The site posed a mixed chemical problem. Much of it was a greasy surface of leucine, isoleucine, phenylalanine, valine and methionine side chains, which favors burial of similar groups. Around that surface lay loop backbone with unmet hydrogen-bonding capacity, acidic side chains, and a polar edge of serine, threonine and glycine. A binder therefore had to cover the greasy part without leaving the polar parts unanswered.

The target was an ABC transporter substrate-binding protein from Actinomycetes, possibly a single domain of it. Proteins of this family capture a ligand and deliver it to a membrane transporter.

Target sequence: MTGEVSDLFTDLTNLGTIFGVQEEAQKMIDKDKAELEGVENALKDQKKLRVAQIYREGDTLQAIGAGIEYDILKRAGADNVFTPDQKNFSDFFASTLTPEALAAENPEAIVFAAYDADHEQSTRDYLTKTFPDMPAVRENRIISVSTSDMFPGTQGNVKAVKHIASQLYPGAVK

The binder was a 65-residue minibinder with three helices.

Starting binder sequence: PSEEQKERIKYLKLFLDMKNKFAGDVDLYDEFKDLLYEIKSKGIVSEEFLNENLKKIKERYEAAQ

Structure prediction before any mutation:
Amino acid sequence: MTGEVSDLFTDLTNLGTIFGVQEEAQKMIDKDKAELEGVENALKDQKKLRVAQIYREGDTLQAIGAGIEYDILKRAGADNVFTPDQKNFSDFFASTLTPEALAAENPEAIVFAAYDADHEQSTRDYLTKTFPDMPAVRENRIISVSTSDMFPGTQGNVKAVKHIASQLYPGAVK
Amino acid sequence: PSEEQKERIKYLKLFLDMKNKFAGDVDLYDEFKDLLYEIKSKGIVSEEFLNENLKKIKERYEAAQ
Repeated sequence: MTGEVSDLFTDLTNLGTIFGVQEEAQKMIDKDKAELEGVENALKDQKKLRVAQIYREGDTLQAIGAGIEYDILKRAGADNVFTPDQKNFSDFFASTLTPEALAAENPEAIVFAAYDADHEQSTRDYLTKTFPDMPAVRENRIISVSTSDMFPGTQGNVKAVKHIASQLYPGAVK
Repeated sequence: PSEEQKERIKYLKLFLDMKNKFAGDVDLYDEFKDLLYEIKSKGIVSEEFLNENLKKIKERYEAAQ
């Protein structure tokens, strides 16, 4: 299990050795690093939005404040409202979140993972019904990513960084 | 790259695609470990062998859903 996007590069190096295609693996690493650096450079002077990262399934709502998903948001230029130094995330990347606690954070944007279109729509419906006065909801800064792209050690991690950054800062990120 | 290298690149990309598409709940580590052992013991493995083992991993993931 990796906790940072850059841990992907260790995984690619190992897989390149296992499959005997180290040069191709290095090309993949170099391309991914260039894409991440491109996002970082595009956002270096950007005032960062306050972002709450959440996960909702059924009647449960969780804050995401550590691990690979936190690192993806950080690299996408988010000022994460849930962070690894908070006690809630000392033992696990996710923590139970009440609607009241989310509202109190009053985020400018929300990022959430979904595993299919119905899950995405259900999450959007929940947020719009529950938090109509929240800036993220009023301004429609509600950004979905696939759960597959948030899984550690995949090329999807870089795709997720670029997607979130482009949605948060559409004028700055291509 | 050689024709052998092109086939190995195809297998790497297939594995990465499956890892991304079936992320989370699949016990890919144990199946991946068995596949690595076979590759190490045999050196170069056939496309048939690799495809058969990746098919088994995919089927087990789908059954666990």

Structures and outcomes alike were computed, not measured in the laboratory.

In the starting model, binder helix 1 supplied most of the interface. Leu12, Phe15 and Leu16 covered target residues including Leu12, Leu15, Phe19 and Met28. Binder Gln5 and Arg8 hydrogen-bonded to the backbone of target Gly20 and Phe19, Lys13 paired with Glu24, and Lys19 paired with Asp11. Asn20 hydrogen-bonded to Asp149.

The first design combined N20Q in helix 1 with A64S in helix 3. The N20Q/A64S variant was predicted to bring no gain and no loss, so the parent sequence was kept. Gln20 retained the hydrogen bond to target Asp149 and added contacts with Ser148 and Thr154, while residue 64 had no steady target contact before or after. Asparagine and glutamine both carry an amide, which may be why the exchange was tolerated.

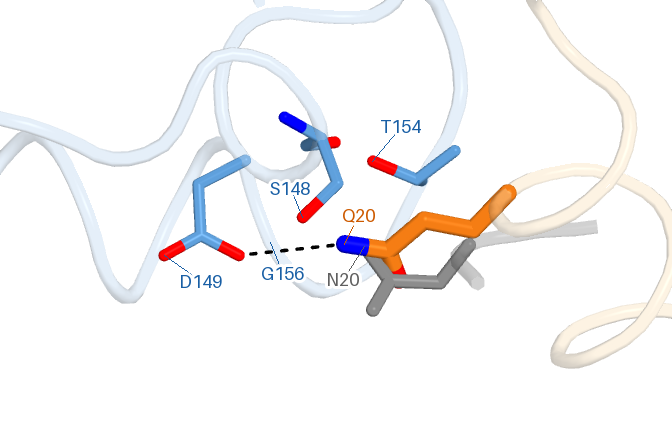
Close-up of N20Q with target residues Ser148, Asp149, Thr154 and Gly156; the old side chain is gray, the new one orange and the target's residues blue. The close-ups each come from a single predicted structure, whose polar contacts are dashed; the text goes by what most predictions agree on, which may be fewer bonds.

The next design carried L12F and N20Q in helix 1 and Y37N in helix 2. Introduced into the binder, these mutations gave a predicted affinity that was improved, and all three were carried forward. Leu12 had packed against target Leu15, Phe19, Val21 and Met28; Phe12 kept those contacts and added Glu24 and Ala25. Gln20 held Asp149 and also hydrogen-bonded to the backbone of Gly156. Residue 37 made no steady contact. The larger aromatic ring at position 12 probably helped, although the three mutations were not separated.

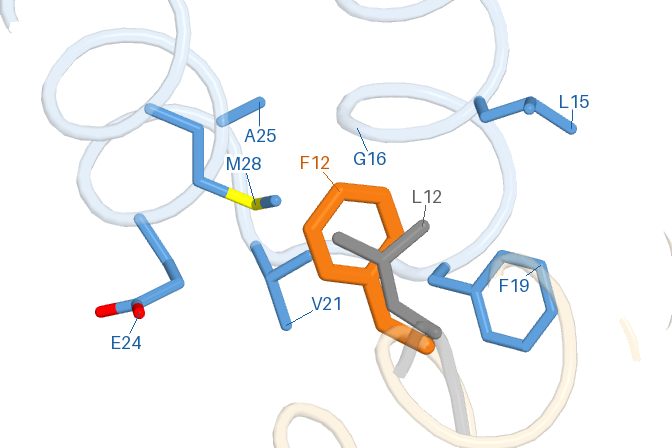
Close-up of L12F, with target residues Leu15, Gly16, Phe19, Val21, Glu24, Ala25 and Met28.

Three helix 1 mutations followed: F12H, Q20E and A23V. Applied to the parent sequence, they were predicted to disfavor binding strongly, and none was kept. In the parent, Phe12 filled the greasy patch, Gln20 served the polar edge, and Ala23 touched target Ser148 and Phe151. The variant gave no reliable placement on the target, so its new contacts could not be read. Histidine is more polar than phenylalanine and may have suited the greasy patch poorly, but the blame could not be assigned to one mutation.

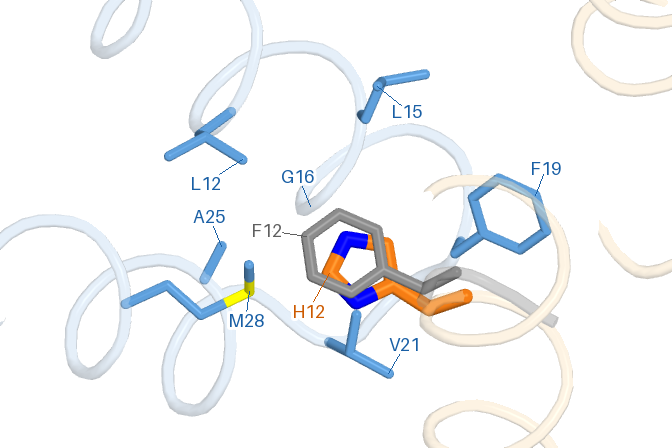
Close-up of F12H, with target residues Leu12, Leu15, Gly16, Phe19, Val21, Ala25 and Met28.

R8Q, F12N and K19A, all in helix 1, were then combined. Carrying them, the binder was predicted to form an interaction far weaker than that of the parent sequence, which was retained. The parent's Arg8 hydrogen-bonded to the backbone of target Phe19, Phe12 covered the greasy patch, and Lys19 paired with Asp11 and hydrogen-bonded to the backbone of Gly153. No trustworthy bound model emerged to show what replaced these contacts. Polar asparagine was a likely poor match for the greasy surroundings of position 12, though all three changes remained suspects.

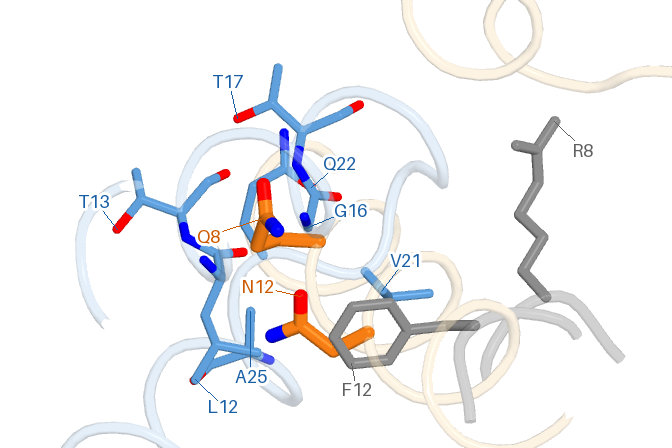
Close-up of F12N and R8Q, with the variant laid onto the earlier design's pose, near target residues Leu12, Thr13, Gly16, Thr17, Val21, Gln22 and Ala25.

Another design changed four positions away from the target: E7L in helix 1, D25N in a loop, and I57L and E59D in helix 3. The E7L/D25N/I57L/E59D variant was a keeper, predicted to bind the target better, and became the new parent sequence. None of the four residues had a steady target contact before or after. Elsewhere, loop residue Val45 gained packing and a backbone-to-backbone hydrogen bond with target Ile18. How the mutations led to that, or whether it accounted for the gain, was not explained by the contacts.

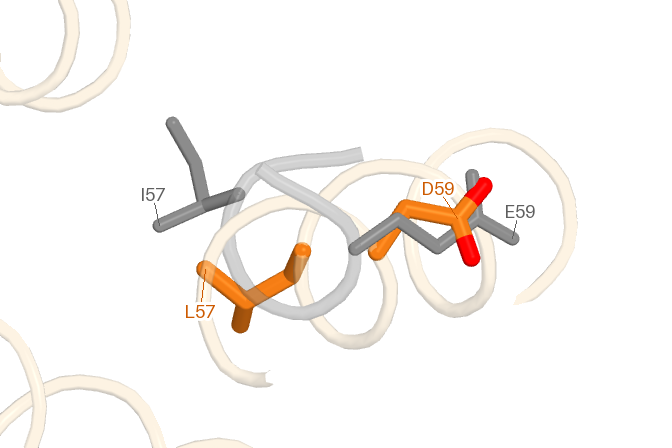
Close-up of I57L and E59D, with the old binder laid onto the new pose and no target residue close enough to be drawn.

K19R and A23K in helix 1 were joined by L36F in helix 2. Introduced into the binder, they gave a predicted affinity that was compromised, and they were dropped. Arg19 preserved both the salt bridge with target Asp11 and the hydrogen bond to the backbone of Gly153. Lys23 still packed against Phe151 but no longer against Ser148, and Phe36 lost a marginal contact with Leu15. The long, charged lysine may have fitted less well than the small alanine at position 23, but L36F was an equally open possibility.

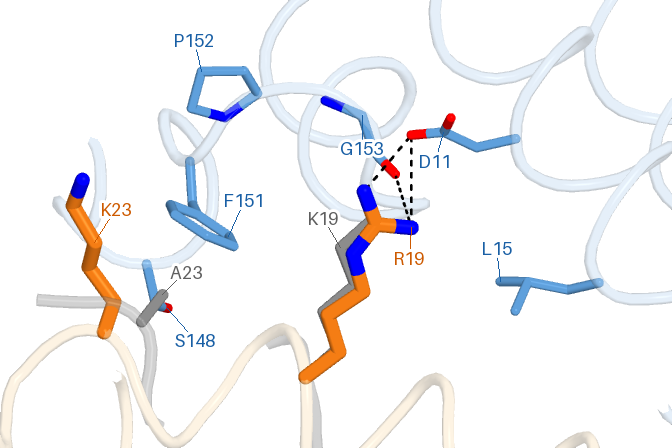
Close-up of K19R and A23K, with target residues Asp11, Leu15, Ser148, Phe151, Pro152 and Gly153.

F12L and Q20N were tested together in helix 1. Applied to the parent sequence, the pair was predicted to disfavor binding, and the parent remained in place. Leu12 still covered target Leu15, Phe19, Val21 and Met28, but lost Glu24 and Ala25. Asn20 kept only marginal contact with the polar edge, where Gln20 had hydrogen-bonded to Asp149 and the backbone of Gly156. Both replacements were smaller, which may explain the reduced contact; their separate costs were unknown.

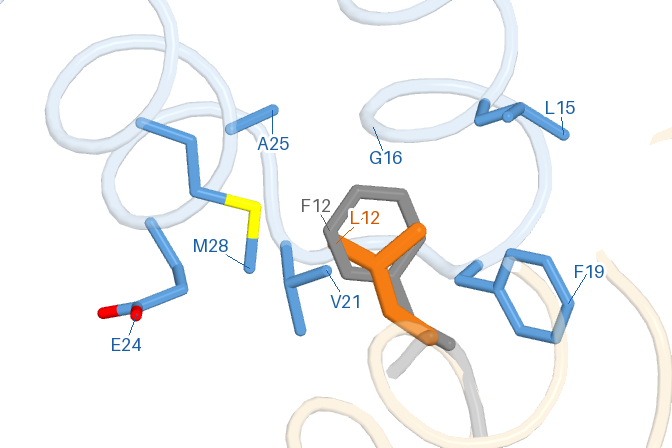
Close-up of F12L, with target residues Leu15, Gly16, Phe19, Val21, Glu24, Ala25 and Met28.

Q5N, near the start of helix 1, was paired with L36T in helix 2. Carrying both, the binder was predicted to form a weaker interaction than the parent sequence did, so neither was adopted. Gln5 had hydrogen-bonded to the backbone of target Gly20; Asn5 made only slight contact with Gly20 and Val21. Thr36 lost the faint contact with Leu15, and Val45 lost both its packing and its backbone hydrogen bond with Ile18. Asparagine has the same amide on a shorter side chain, which may have limited its reach.

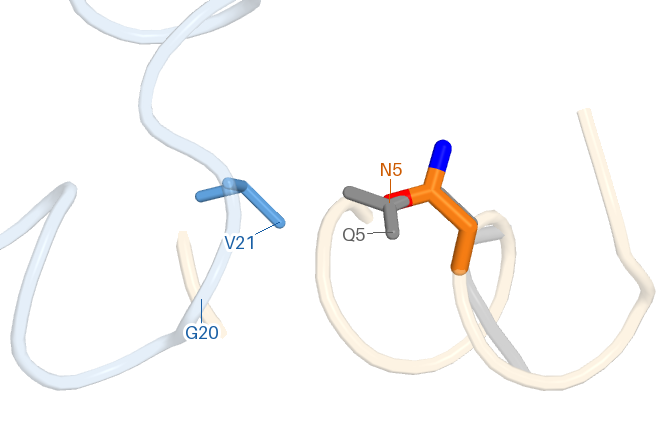
Close-up of Q5N, with target residues Gly20 and Val21.

I9Y and A23V were then placed in helix 1. The I9Y/A23V variant was a drop, predicted to bind the target worse, and the parent sequence stood. Ile9 had packed against target Val21 and Glu24, whereas Tyr9 kept only Glu24. Val23 exchanged Ser148 for Thr154 while holding Phe151. Some greasy contacts were gained elsewhere, but Lys13 lost its salt bridge with Glu24 and Gln20 lost its hydrogen bond to the backbone of Gly156. Loss of the charge pairing may have contributed.

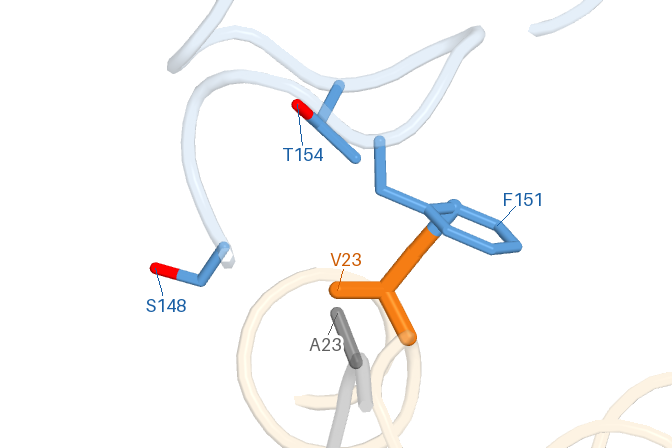
Close-up of A23V, with target residues Ser148, Phe151 and Thr154.

Q5N and F12L in helix 1 were combined with L36S and I39Y in helix 2. Introduced into the binder, the four mutations gave a predicted affinity that was severely compromised, and they were discarded. Asn5 again lost the hydrogen bond to the backbone of target Gly20. Leu12 lost Glu24 and Ala25, Ser36 had only a trace of contact with Ile18, and Tyr39 still packed against Ile18. The smaller, non-aromatic residue at position 12 may have been part of the problem, but the size of the loss could not be divided among the four.

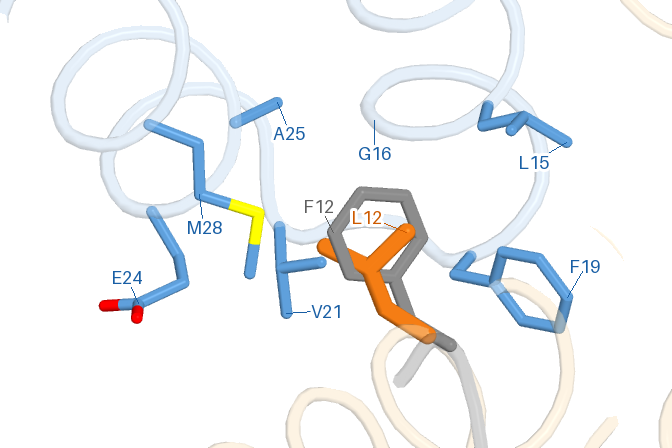
Close-up of F12L, with target residues Leu15, Gly16, Phe19, Val21, Glu24, Ala25 and Met28.

R8N and L16K in helix 1, I39R in helix 2 and I44L in a loop made up the next design. Applied to the parent sequence, they were predicted to disfavor binding strongly, and the parent was kept. Arg8 had hydrogen-bonded to the backbone of target Phe19, Leu16 had packed against Leu12 and Met28, and Ile39 had packed against Ile18. Ile44 had made only faint contact. The variant's position on the target was too uncertain to interpret. Placing a charge at greasy position 16 was one plausible cause among several.

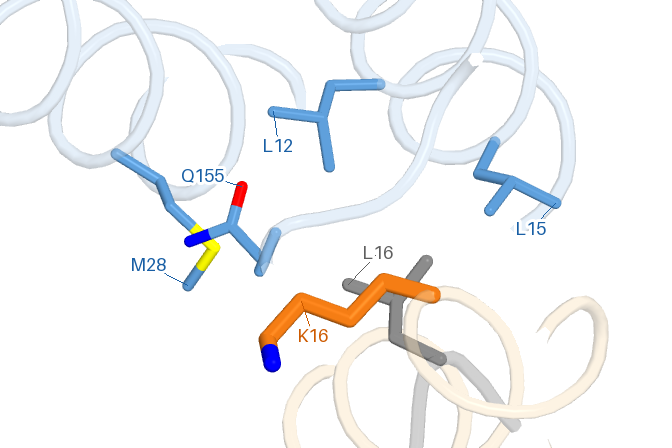
Close-up of L16K, with target residues Leu12, Leu15, Met28 and Gln155.

Q5R, R8A and F12V in helix 1 were accompanied by L50F in helix 3. Carrying these mutations, the binder was predicted to form an interaction far weaker than that of the parent sequence, and none was retained. The parent's Gln5 and Arg8 hydrogen-bonded to the backbone of target Gly20 and Phe19, Phe12 spanned the greasy patch, and Leu50 packed against Phe19. No dependable bound arrangement was predicted for the replacements. Valine is much smaller than phenylalanine and may have left the patch underfilled, though the other changes could also have mattered.

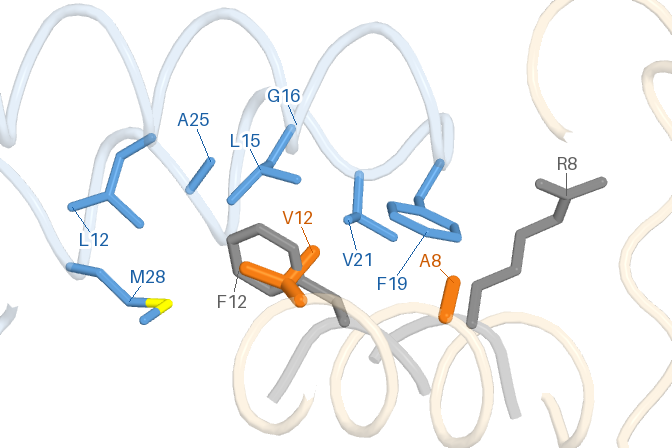
Close-up of F12V and R8A, with target residues Leu12, Leu15, Gly16, Phe19, Val21, Ala25 and Met28.

A more conservative pair, R8K and I9V, was made in helix 1. The R8K/I9V variant was a drop, predicted to bind the target worse, and was not carried forward. Lys8 lost Arg8's hydrogen bond to the backbone of target Phe19 and made only weak contact nearby. Val9 still packed against Val21 and Glu24. Val45 also lost its packing and backbone hydrogen bond with Ile18. Positive charge alone may not have replaced what arginine offered at position 8.

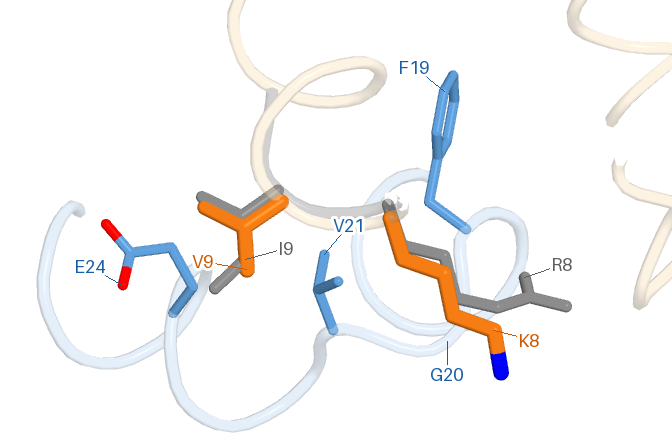
Close-up of I9V and R8K, with target residues Phe19, Gly20, Val21 and Glu24.

L16D and G24L in helix 1 were combined with Y29Q in helix 2 and V45S in a loop. Introduced into the binder, they gave a predicted affinity that was compromised, so the parent sequence was retained. Asp16 lost target Leu12 and Met28 and packed against Leu15 instead. Leu24 gained Tyr115 and Thr147, Gln29 kept Phe151, and Ser45 lost the contacts with Ile18. A negative charge among greasy residues at position 16 may have been costly, but the combination hid the separate effects.

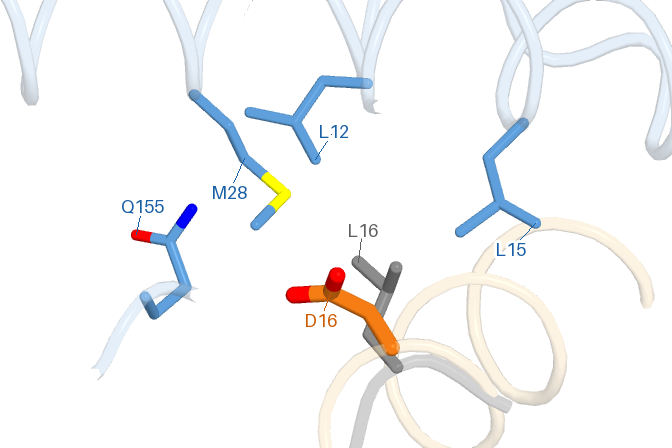
Close-up of L16D, with target residues Leu12, Leu15, Met28 and Gln155.

K13P and A23I in helix 1 were tested with G43N in a loop. Applied to the parent sequence, the three were predicted to disfavor binding, and all were set aside. Pro13 lost the packing and salt bridge that Lys13 had made with target Glu24. Ile23 kept Phe151 and exchanged Ser148 for Thr154, while Asn43 lost only faint contacts. Proline cannot carry lysine's charge, so the lost pairing was a plausible contributor.

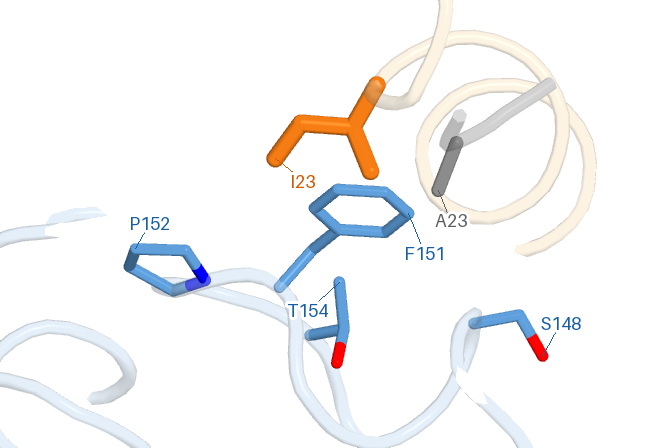
Close-up of A23I, with target residues Ser148, Phe151, Pro152 and Thr154.

Q5Y in helix 1, K40L in helix 2 and V45S in a loop were then introduced together. Carrying them, the binder was predicted to form a weaker interaction than the parent sequence did, and the parent was kept. Tyr5 packed against target Val21 but gave up Gln5's hydrogen bond to the backbone of Gly20. Leu40 still packed against Ile18, while Ser45 lost its contacts there. Serine's smaller, more polar side chain may have suited Ile18 less well than valine, but Q5Y could also have caused the loss.

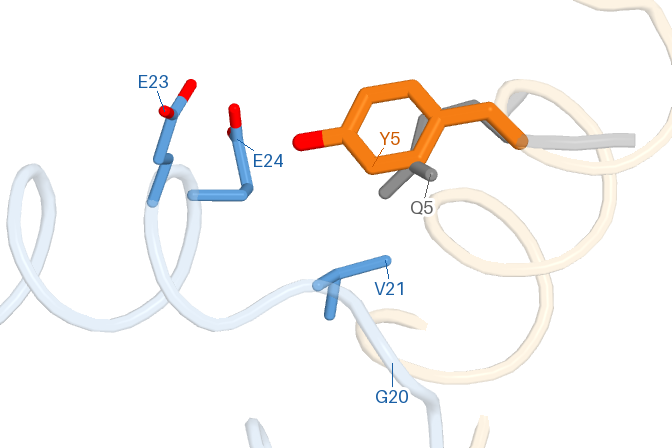
Close-up of Q5Y, with target residues Gly20, Val21, Glu23 and Glu24.

M18Y and G24V were placed in helix 1. The M18Y/G24V variant was a clear keeper, predicted to bind the target far better, and both mutations entered the parent sequence. Residue 18 had no steady target contact before or after. Gly24 had only grazed target Phe151, whereas Val24 packed against Thr147 and Ser148. Phe12 gained Gly16, Val45 gained Phe19, and Phe49 gained Leu15, while the salt bridge between Lys19 and Asp11 was lost. The side chain that valine added at position 24 probably helped, but M18Y was not tested apart from it.

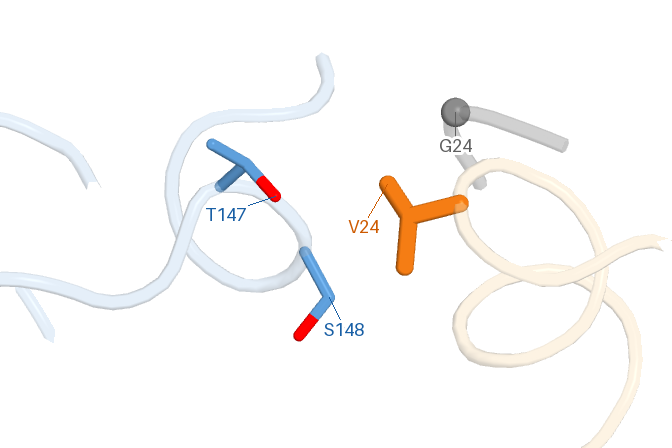
Close-up of G24V, with target residues Thr147 and Ser148.

R8M and V24E were the next mutations in helix 1. Introduced into the binder, they gave a predicted affinity that was compromised, and the parent sequence was left unchanged. Met8 lost Arg8's hydrogen bond to the backbone of target Phe19. Glu24 gained a hydrogen bond to Ser148 and still packed against it, but lost Thr147. Methionine lacks arginine's charge and strong hydrogen-bonding capacity, which may have mattered; the share due to V24E was unresolved.

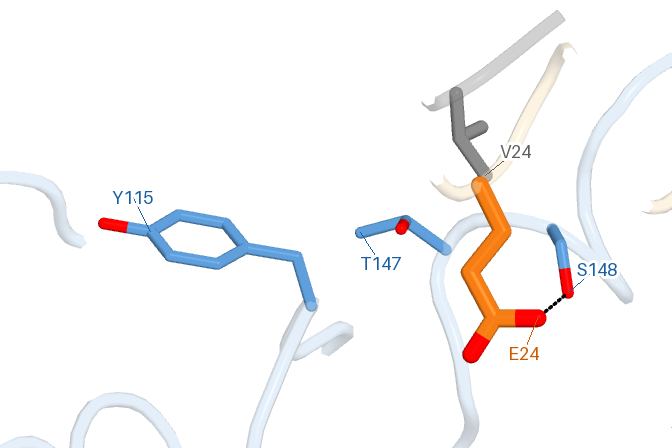
Close-up of V24E, with target residues Tyr115, Thr147 and Ser148.

The best design overall was therefore the parent sequence that carried M18Y and G24V on top of the earlier retained mutations, L12F, N20Q, Y37N, E7L, D25N, I57L and E59D. It was predicted to bind far better than the starting design.

Final binder sequence: PSEEQKLRIKYFKLFLDYKQKFAVNVDLYDEFKDLLNEIKSKGIVSEEFLNENLKKLKDRYEAAQ

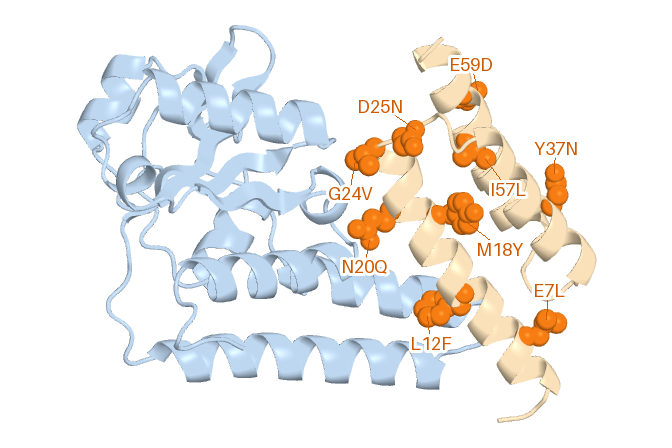
The whole final complex, with the target pale blue, the binder pale orange, and the side chains that differ from the start shown as orange spheres.

Overall, the predictions favored a binder whose first helix carried most of the interface. Position 12 was best served by phenylalanine, set among target Leu15, Gly16, Phe19, Val21, Ala25 and Met28; every design with leucine, valine, histidine or asparagine there in its place fared worse, always alongside other mutations. Greasy residues were also favored at positions 9, 15 and 16, and the designs that put a charge at 16 lost ground.

Around this core, the predictions favored side chains that answered the target's polar groups: Gln5 for the backbone of Gly20, Arg8 for the backbone of Phe19, Lys13 for Glu24, and Gln20 for Asp149 and the backbone of Ser148 and Gly156. Substitutes at 5, 8 and 13 appeared only in losing combinations, so their individual costs remained uncertain. The Lys19 salt bridge seemed less essential, since it was absent from the best model.

At the far end of the helix, small Ala23 beside Phe151 and compact, greasy Val24 against Thr147 and Ser148 were the favored choices. Val45 and Phe49 added greasy contact with Ile18 and Phe19 from outside helix 1. The predictions advised against polar or undersized residues at 12, charge at 16, and loss of the hydrogen-bonding side chains at 5 and 8. They also left a caution: several retained mutations never touched the target, and their benefit, if any, could not be read from the contacts.